The target is frataxin from Hexamita inflata.

Target sequence: MNSHVCKCEPFTAIADKCLEEVTKYIDKKLPDAETKESHGVFAFKTDAGEFVLNRQVPEKQMWLSSPVSGPSHFDYVQNRFYEKNKKIGLSELLEKEIDQILKQ

Starting binder sequence: SSEVKREAKRMLLRFLRRAKNDYIAEYLKFIFVLVSMDFGVSKRTLMERIEDAISSIERYAKRNGEDSEEVREALEVLRRLLEELREEIRRQ

This is the structural model for those sequences.
């Protein structure tokens, strides 16, 4: 057993790919937005306020703070991140809210 | 706000240097990243995230029957940070 290394690699890899995909999506949809990436966190500013997306390794979830819908916690199920209480996927929620912000 | 962020960094780093439970530590590492990144996360977002961390650690401790000193210390740090943020908002 390696006492110097956290053994969260399978989830961490999936989560980091998700962060990369969201980053690319936001760069495309909001090319002028102020953004920041740091240690499993991606944050960006919109006219509605700030979004913060991070991997939450202990829960094996992606966590989102949204100025539109508040906090959401997404489980990884069937190859996607899904919030069971709100019955919405991470990509779907972001697309909906970013489209809403852009129409204002 | 920079005084609270500076104090938060200090308290979080002191805990993290001594942390032995990686699951507990990960919640506080995330808060440390938020206060350390040069982005200007709002106090409301930061408080929301601290509250989520407290709830998650409390659930973890209850589920595992764990009442270790490390759990109590982690919660004390987070609750102190939350109170300092509440006090700062009250002064504005």
């Amino acid at each position: 057993m390696n006492s110097h290394v956290c053994k969260c690699e399978p989830f961490t890899a999936i989560a980091d790919k998700c962060l990369e995909e969201v980053t690319k999506y936001i760069d495309k949809k909001l090319p002028d937005a102020e953004t920041k990436e740091s240690h499993g966190v991606f944050a960006f500013k919109t006219d509605a306020g700030e979004f913060v997306l991070n991997r939450q390794v202990p829960e094996k979830q992606m966590w989102l703070s949204s100025p539109v819908s508040g906090p959401s916690h997404f489980d990884y199920v069937q190859n996607r991140f899904y919030e069971k209480n709100k019955k919405i996927g991470l990509s779907e929620l972001l697309e909906k809210e970013i489209d809403q912000i852009l129409k204002q | 706000s920079s005084e609270v962020k500076r104090e938060a960094k200090r308290m979080l780093l002191r805990f993290l240097r001594r942390a032995k439970n990686d699951y507990i530590a990960e919640y506080l590492k995330f808060i440390f990243v938020l206060v350390s990144m040069d982005f200007g996360v709002s106090k409301r977002t930061l408080m929301e995230r601290i509250e989520d961390a407290i709830s998650s650690i409390e659930r973890y401790a209850k589920r595992n029957g764990e009442d270790s000193e490390e759990v109590r210390e982690a919660l004390e740090v987070l609750r102190r940070l939350l109170e300092e943020l509440r006090e700062e908002i009250r002064r504005q």

Every structure and every change in binding described here is a computer prediction, not a measurement.

## Mutant 1

What happens to binding if the binder takes E to K at position 48 and D to N at position 52?

Predicted binding decreases, and the starting design stays. In the binder's third helix, E48 hydrogen-bonds to target S65 and rests against P71, while D52 lies against target W63 and hydrogen-bonds to H73. K48 finds no lasting partner, and N52 only grazes W63. Losing both hydrogen bonds may be the cost, though neither mutation can be blamed alone.

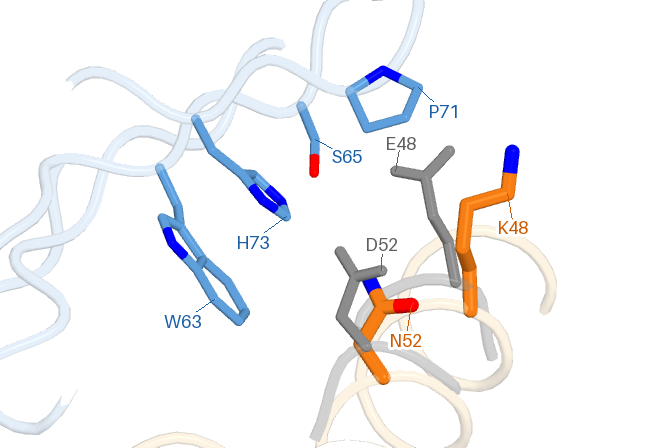
E to K at position 48 and D to N at position 52 near target W63, S65, P71 and H73, with old side chains gray, new ones orange and target residues blue. Each close-up shows one of several predicted models, with close polar atoms joined by dashes; a bond that most other predictions lack is treated as absent in the text.

## Mutant 2

Does binding get better or worse with D to Y at binder position 38?

Much worse, the prediction says, so the mutation is dropped. This loop position brushes target K36 as aspartate and target E34 as tyrosine. Elsewhere, binder V33 loses target S38 and H39, and binder Y27 loses its packing with E59. The bulky ring may unsettle the loop and shift the binder.

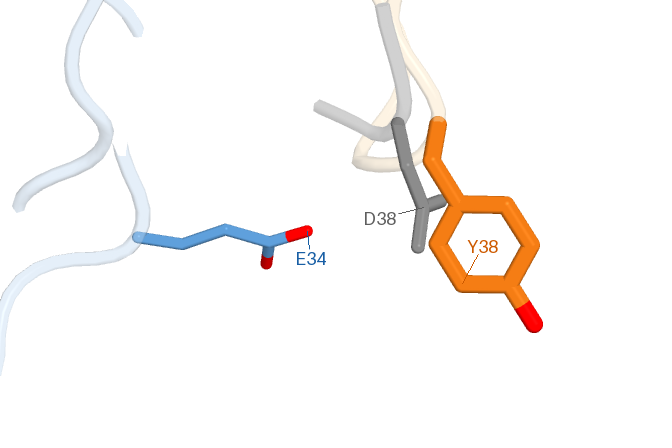
D to Y at position 38 near target E34, with the old binder overlaid on the new pose.

## Mutant 3

What does G to P at binder position 40 do to the strength of the complex?

It strengthens the modelled complex, and this mutant becomes the best design so far. G40, in the same loop, only skims target K45 and E50. P40 settles against target E34, although binder F39 gives up a backbone hydrogen bond to K45. Replacing flexible glycine may help by narrowing the shapes the loop can adopt.

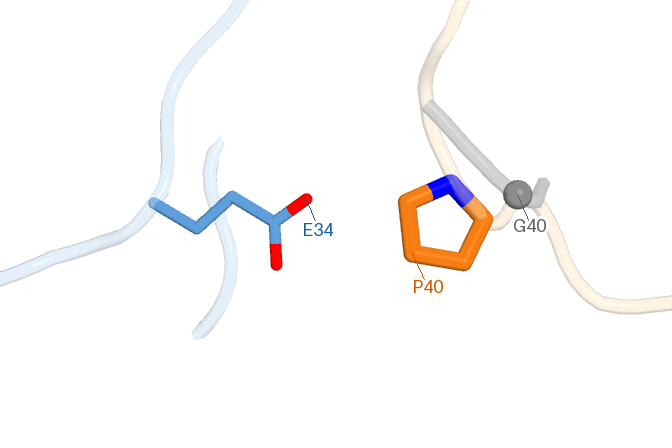
G to P at position 40 beside target E34.

## Mutant 4

Does F to Q at binder position 39 help or hurt?

It hurts predicted binding badly and is not kept. From the loop, F39 spreads across target E34, T35, K36, A43, F44, K45 and E50. Q39 retains only K36, and binder P40 also loses E34. In this design, a flexible polar side chain apparently cannot replace the ring's broad nonpolar surface.

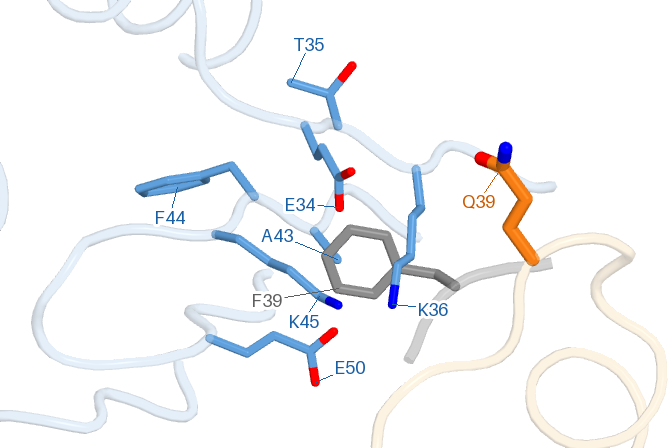
F to Q at position 39 among target E34, T35, K36, A43, F44, K45 and E50.

## Mutant 5

Do R to H at position 49 and R to G at position 63 tighten or loosen the complex?

They loosen the modelled complex greatly and are discarded. Both lie in the binder's third helix. R49 hydrogen-bonds to target N54, S65 and the backbone of V52 and W63, whereas the shorter H49 reaches only S65. Position 63 has no stable contact either way, but glycine may weaken the helix, and binder R59 loses its salt bridge to target E59. Either mutation could be responsible.

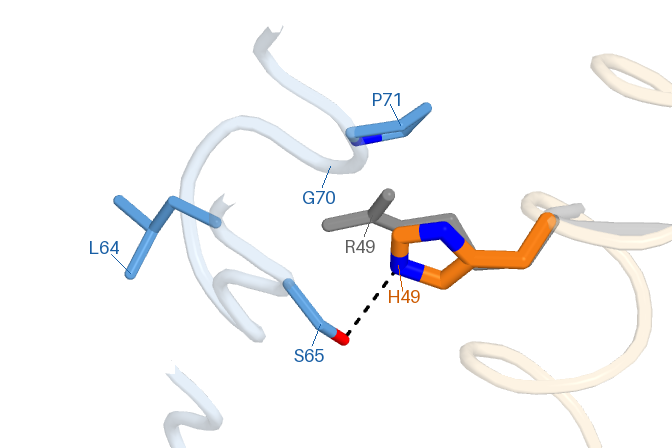
R to H at position 49 near target L64, S65, G70 and P71, with the old binder overlaid on the new pose.

## Mutant 6

If the binder takes E to A at position 26, what happens to binding?

Computed binding decreases, so E26 stays. Both side chains sit in the second helix against target P58, and the contacts do not explain the drop.

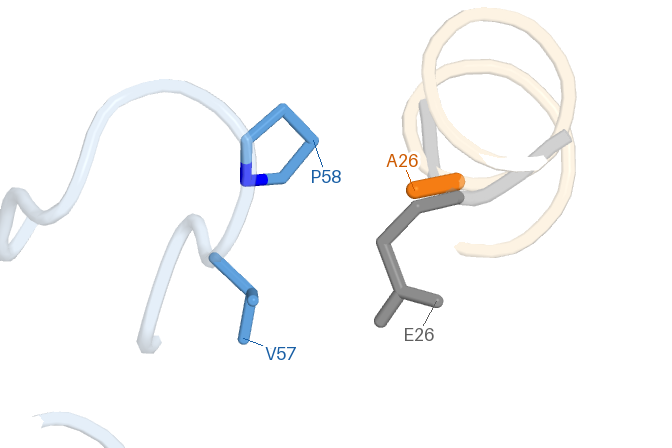
E to A at position 26 near target V57 and P58.

## Mutant 7

Is binding better or worse with F to P at binder position 30 and R to M at position 49?

Better, by prediction, and the pair gives the new best design so far. In the second helix, F30 touches target V41 and N54, while P30 keeps only N54. M49 trades arginine's hydrogen bonds for nonpolar contact with target V52. Binder L34 now meets V52 too, E48 reaches target G70, and S56 reaches W63.

Proline often bends a helix, so the binder may be reseating against the target's strands. The gain cannot be assigned to either mutation alone.

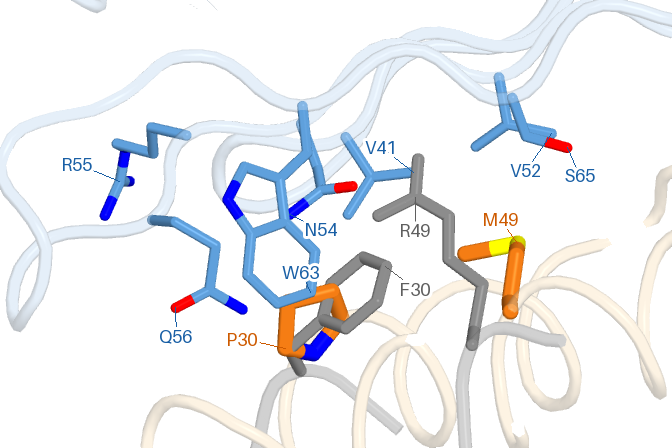
F to P at position 30 and R to M at position 49 near target V41, V52, N54, R55, Q56, W63 and S65.

## Mutant 8

What do P to L at binder position 30 and D to F at position 52 do to the complex?

They weaken it sharply in the model, and neither is kept. L30 adds target W63 to its contact with N54. F52 also presses on W63 and gains P71, but loses aspartate's hold on H73. The recently gained contacts of binder L34 with target V52 and binder E48 with G70 disappear. Two larger side chains converging on W63 may crowd the interface.

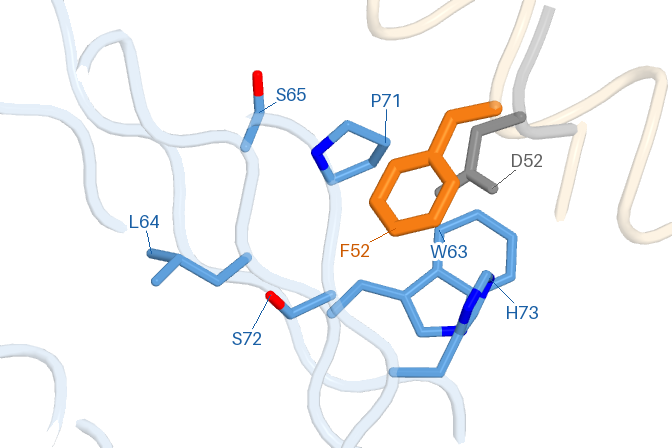
D to F at position 52 near target W63, L64, S65, P71, S72 and H73.

## Mutant 9

With P30 and M49 in the binder, does F to Q at position 39 help or hurt?

Neither, according to the prediction, and F39 stays. Q39 again gives up the broad patch and holds only target K36, this time with a backbone hydrogen bond. Binder Y23 gains contacts with target P58 and E59, and binder E26 with Q56. The mutation that is so costly in mutant 4 is tolerated here, perhaps because the revised interface relies less on the loop.

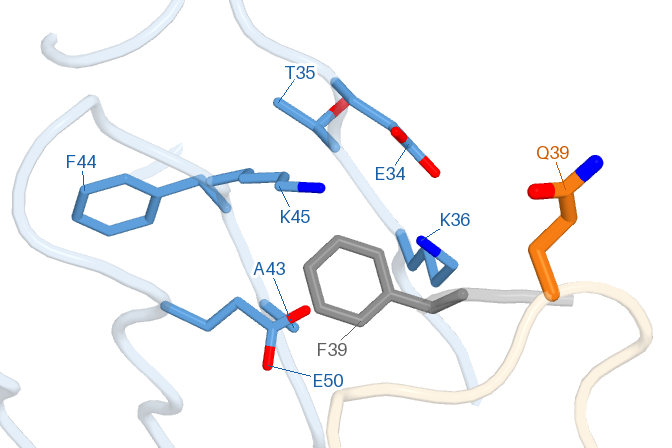
F to Q at position 39 among target E34, T35, K36, A43, F44, K45 and E50.

## Mutant 10

Do E to D at binder position 26 and L to P at position 34 tighten or loosen the complex?

They loosen the predicted complex considerably and are dropped. D26 still touches target P58, but P34 loses leucine's contact with target V52. Binder V33 and M37 also let go of target H39 and V41, respectively. Another proline may distort the second helix, though the shorter side chain at 26 could contribute.

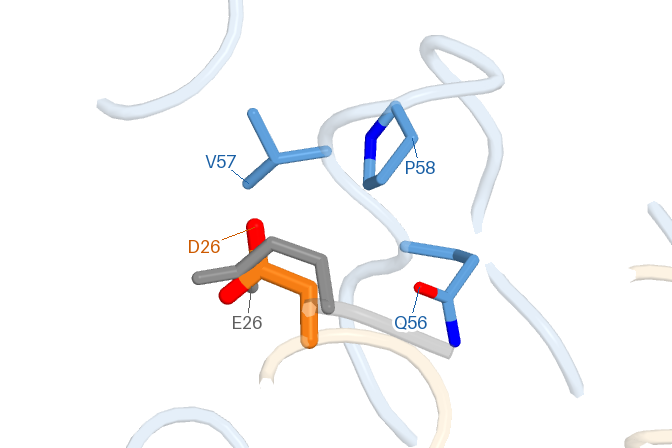
E to D at position 26 near target Q56, V57 and P58.

## Mutant 11

What happens to binding with R to E at binder position 63?

Predicted binding stays put, and R63 is retained. In this design it forms a salt bridge from the third helix to target E59. E63 cannot, but binder R59 takes over the pairing, which probably offsets the loss.

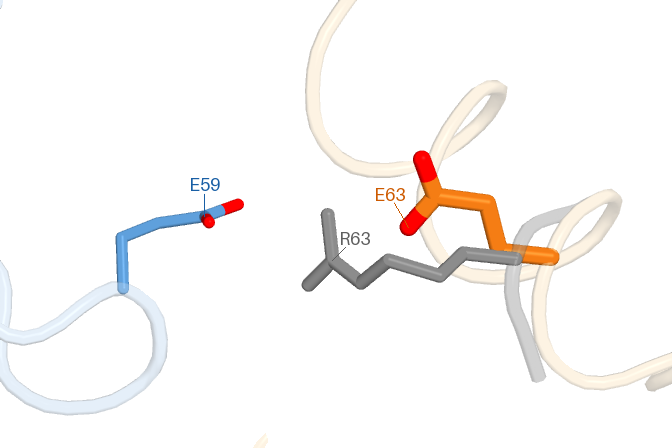
R to E at position 63 near target E59.

## Mutant 12

Does binding get worse or better with P to D at binder position 40?

Most likely neither, in the model, so P40 stays. D40 swaps contact with target E34 for a backbone hydrogen bond to K45, while binder F39 loses T35. The exchange appears even, suggesting that proline is not the only useful alternative to glycine in this loop.

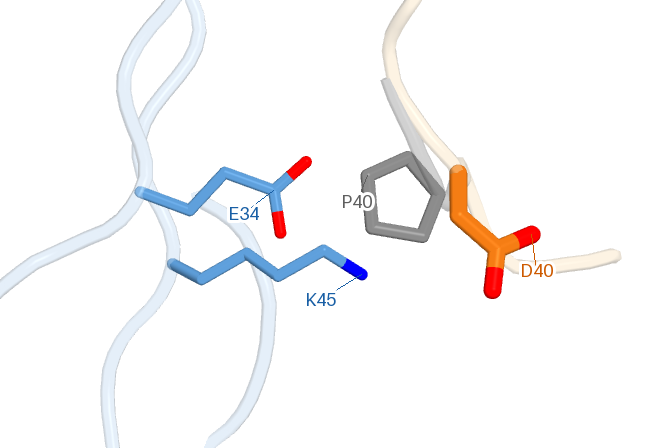
P to D at position 40 near target E34 and K45.

## Mutant 13

What do Y to D at binder position 23 and E to M at position 48 do to the strength of the complex?

They strengthen the computed complex, making this the best design so far. Position 23, in the second helix, touches target P58 before and after. M48 gives up glutamate's hydrogen bond to target S65 but lies along S65, S66, G70 and P71, and binder D52 gains P71. Methionine's long, uncharged chain plausibly fits this surface well, although D23 may share the credit.

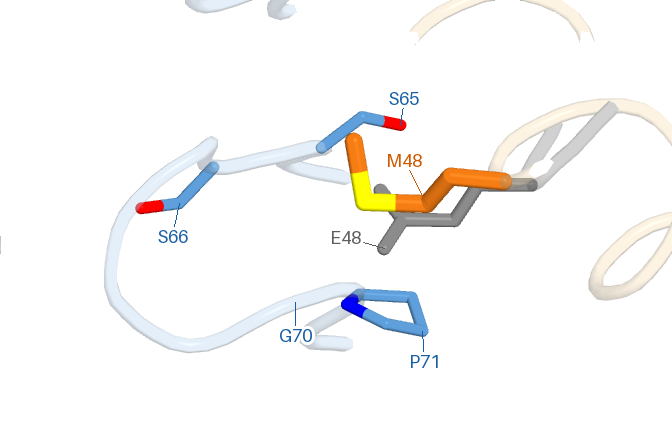
E to M at position 48 near target S65, S66, G70 and P71.

## Mutant 14

Do V to I at binder position 33 and D to M at position 52 help or hurt?

Neither is predicted, and the pair is not adopted. From the second helix, I33 covers target S38, H39 and V41 just as valine does. M52 keeps target W63, P71 and H73 without the hydrogen bond to H73, while binder M48 loses S66. Covering the same surface may make up for the missing bond.

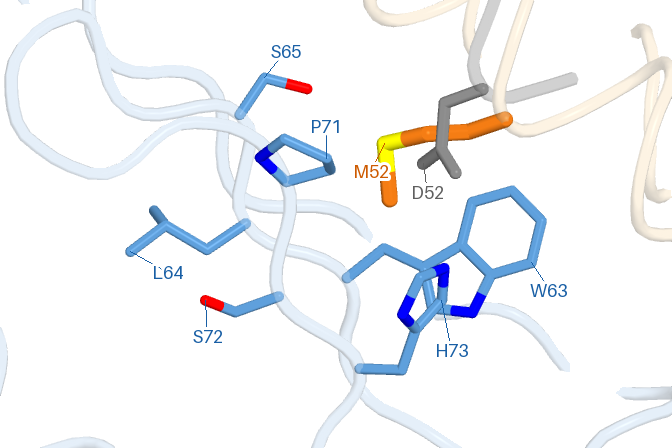
D to M at position 52 near target W63, L64, S65, P71, S72 and H73.

## Mutant 15

Do F to M at binder position 39 and D to M at position 52 tighten or loosen the complex?

Neither; the modelled complex is about as tight, and the best design so far stands. M39 holds target E34, K36, A43, F44 and K45, losing T35 and E50. M52 again spans target W63, P71 and H73. Flexible and nonpolar, methionine seems an adequate substitute at both sites.

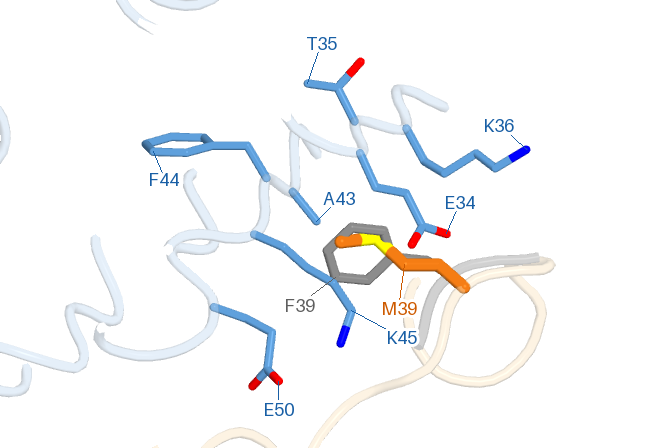
F to M at position 39 among target E34, T35, K36, A43, F44, K45 and E50.

## Mutant 16

If the binder takes P to F at position 30 and M to S at position 48, what happens to binding?

Binding is predicted to decrease, so neither mutation is kept. F30 touches target W63 as well as N54, but little S48 abandons S65, S66 and G70 and only brushes P71. That lost coverage is a plausible cause, though the added bulk at 30 may also matter.

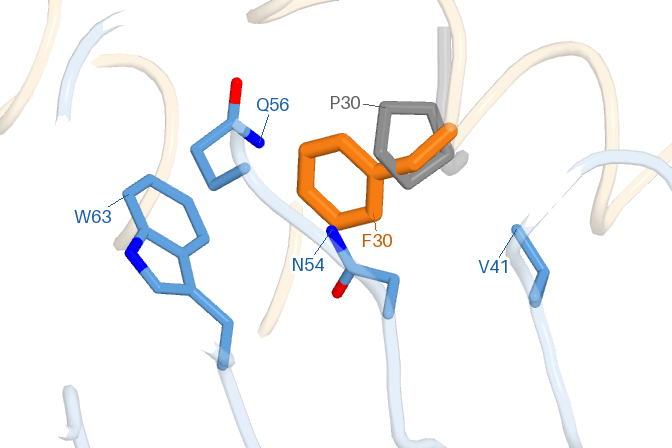
P to F at position 30 near target V41, N54, Q56 and W63.

## What the predictions favor

The best design overall is mutant 13, which carries D23, P30, P40, M48 and M49. It is predicted to bind far better than the starting design, with a confidently modelled interface.

Final binder sequence: SSEVKREAKRMLLRFLRRAKNDDIAEYLKPIFVLVSMDFPVSKRTLMMMIEDAISSIERYAKRNGEDSEEVREALEVLRRLLEELREEIRRQ

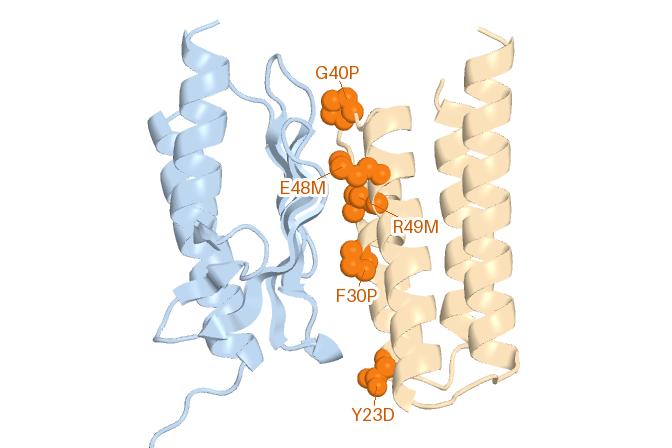
The whole final complex, with the target pale blue, the binder pale orange and side chains that differ from the start as orange spheres.

The predictions favor nonpolar coverage of the target's strands: binder V33 and M37 over target V41, binder L34 and M49 over V52, and binder M48 along S65, S66, G70 and P71. The methionines arrive in paired mutations, as do P30 and D23, so their separate contributions are unknown.

Binder position 52 accepts aspartate or methionine against target W63 and H73. In the loop, position 39 takes phenylalanine or methionine, with glutamine tolerated only in a design carrying P30 and M49. At position 40, proline beats glycine, and aspartate matches proline.

Around the edges, binder S42 and T45 hydrogen-bond to target E50, binder E26 sits by P58, and binder Y27 and an arginine at 59 or 63 engage target E59.

The predictions argue against tyrosine at binder position 38 and alanine at 26. Less certainly, because these come in pairs, they disfavor bulk at 30, proline at 34, lysine or serine at 48, histidine at 49, and asparagine or phenylalanine at 52.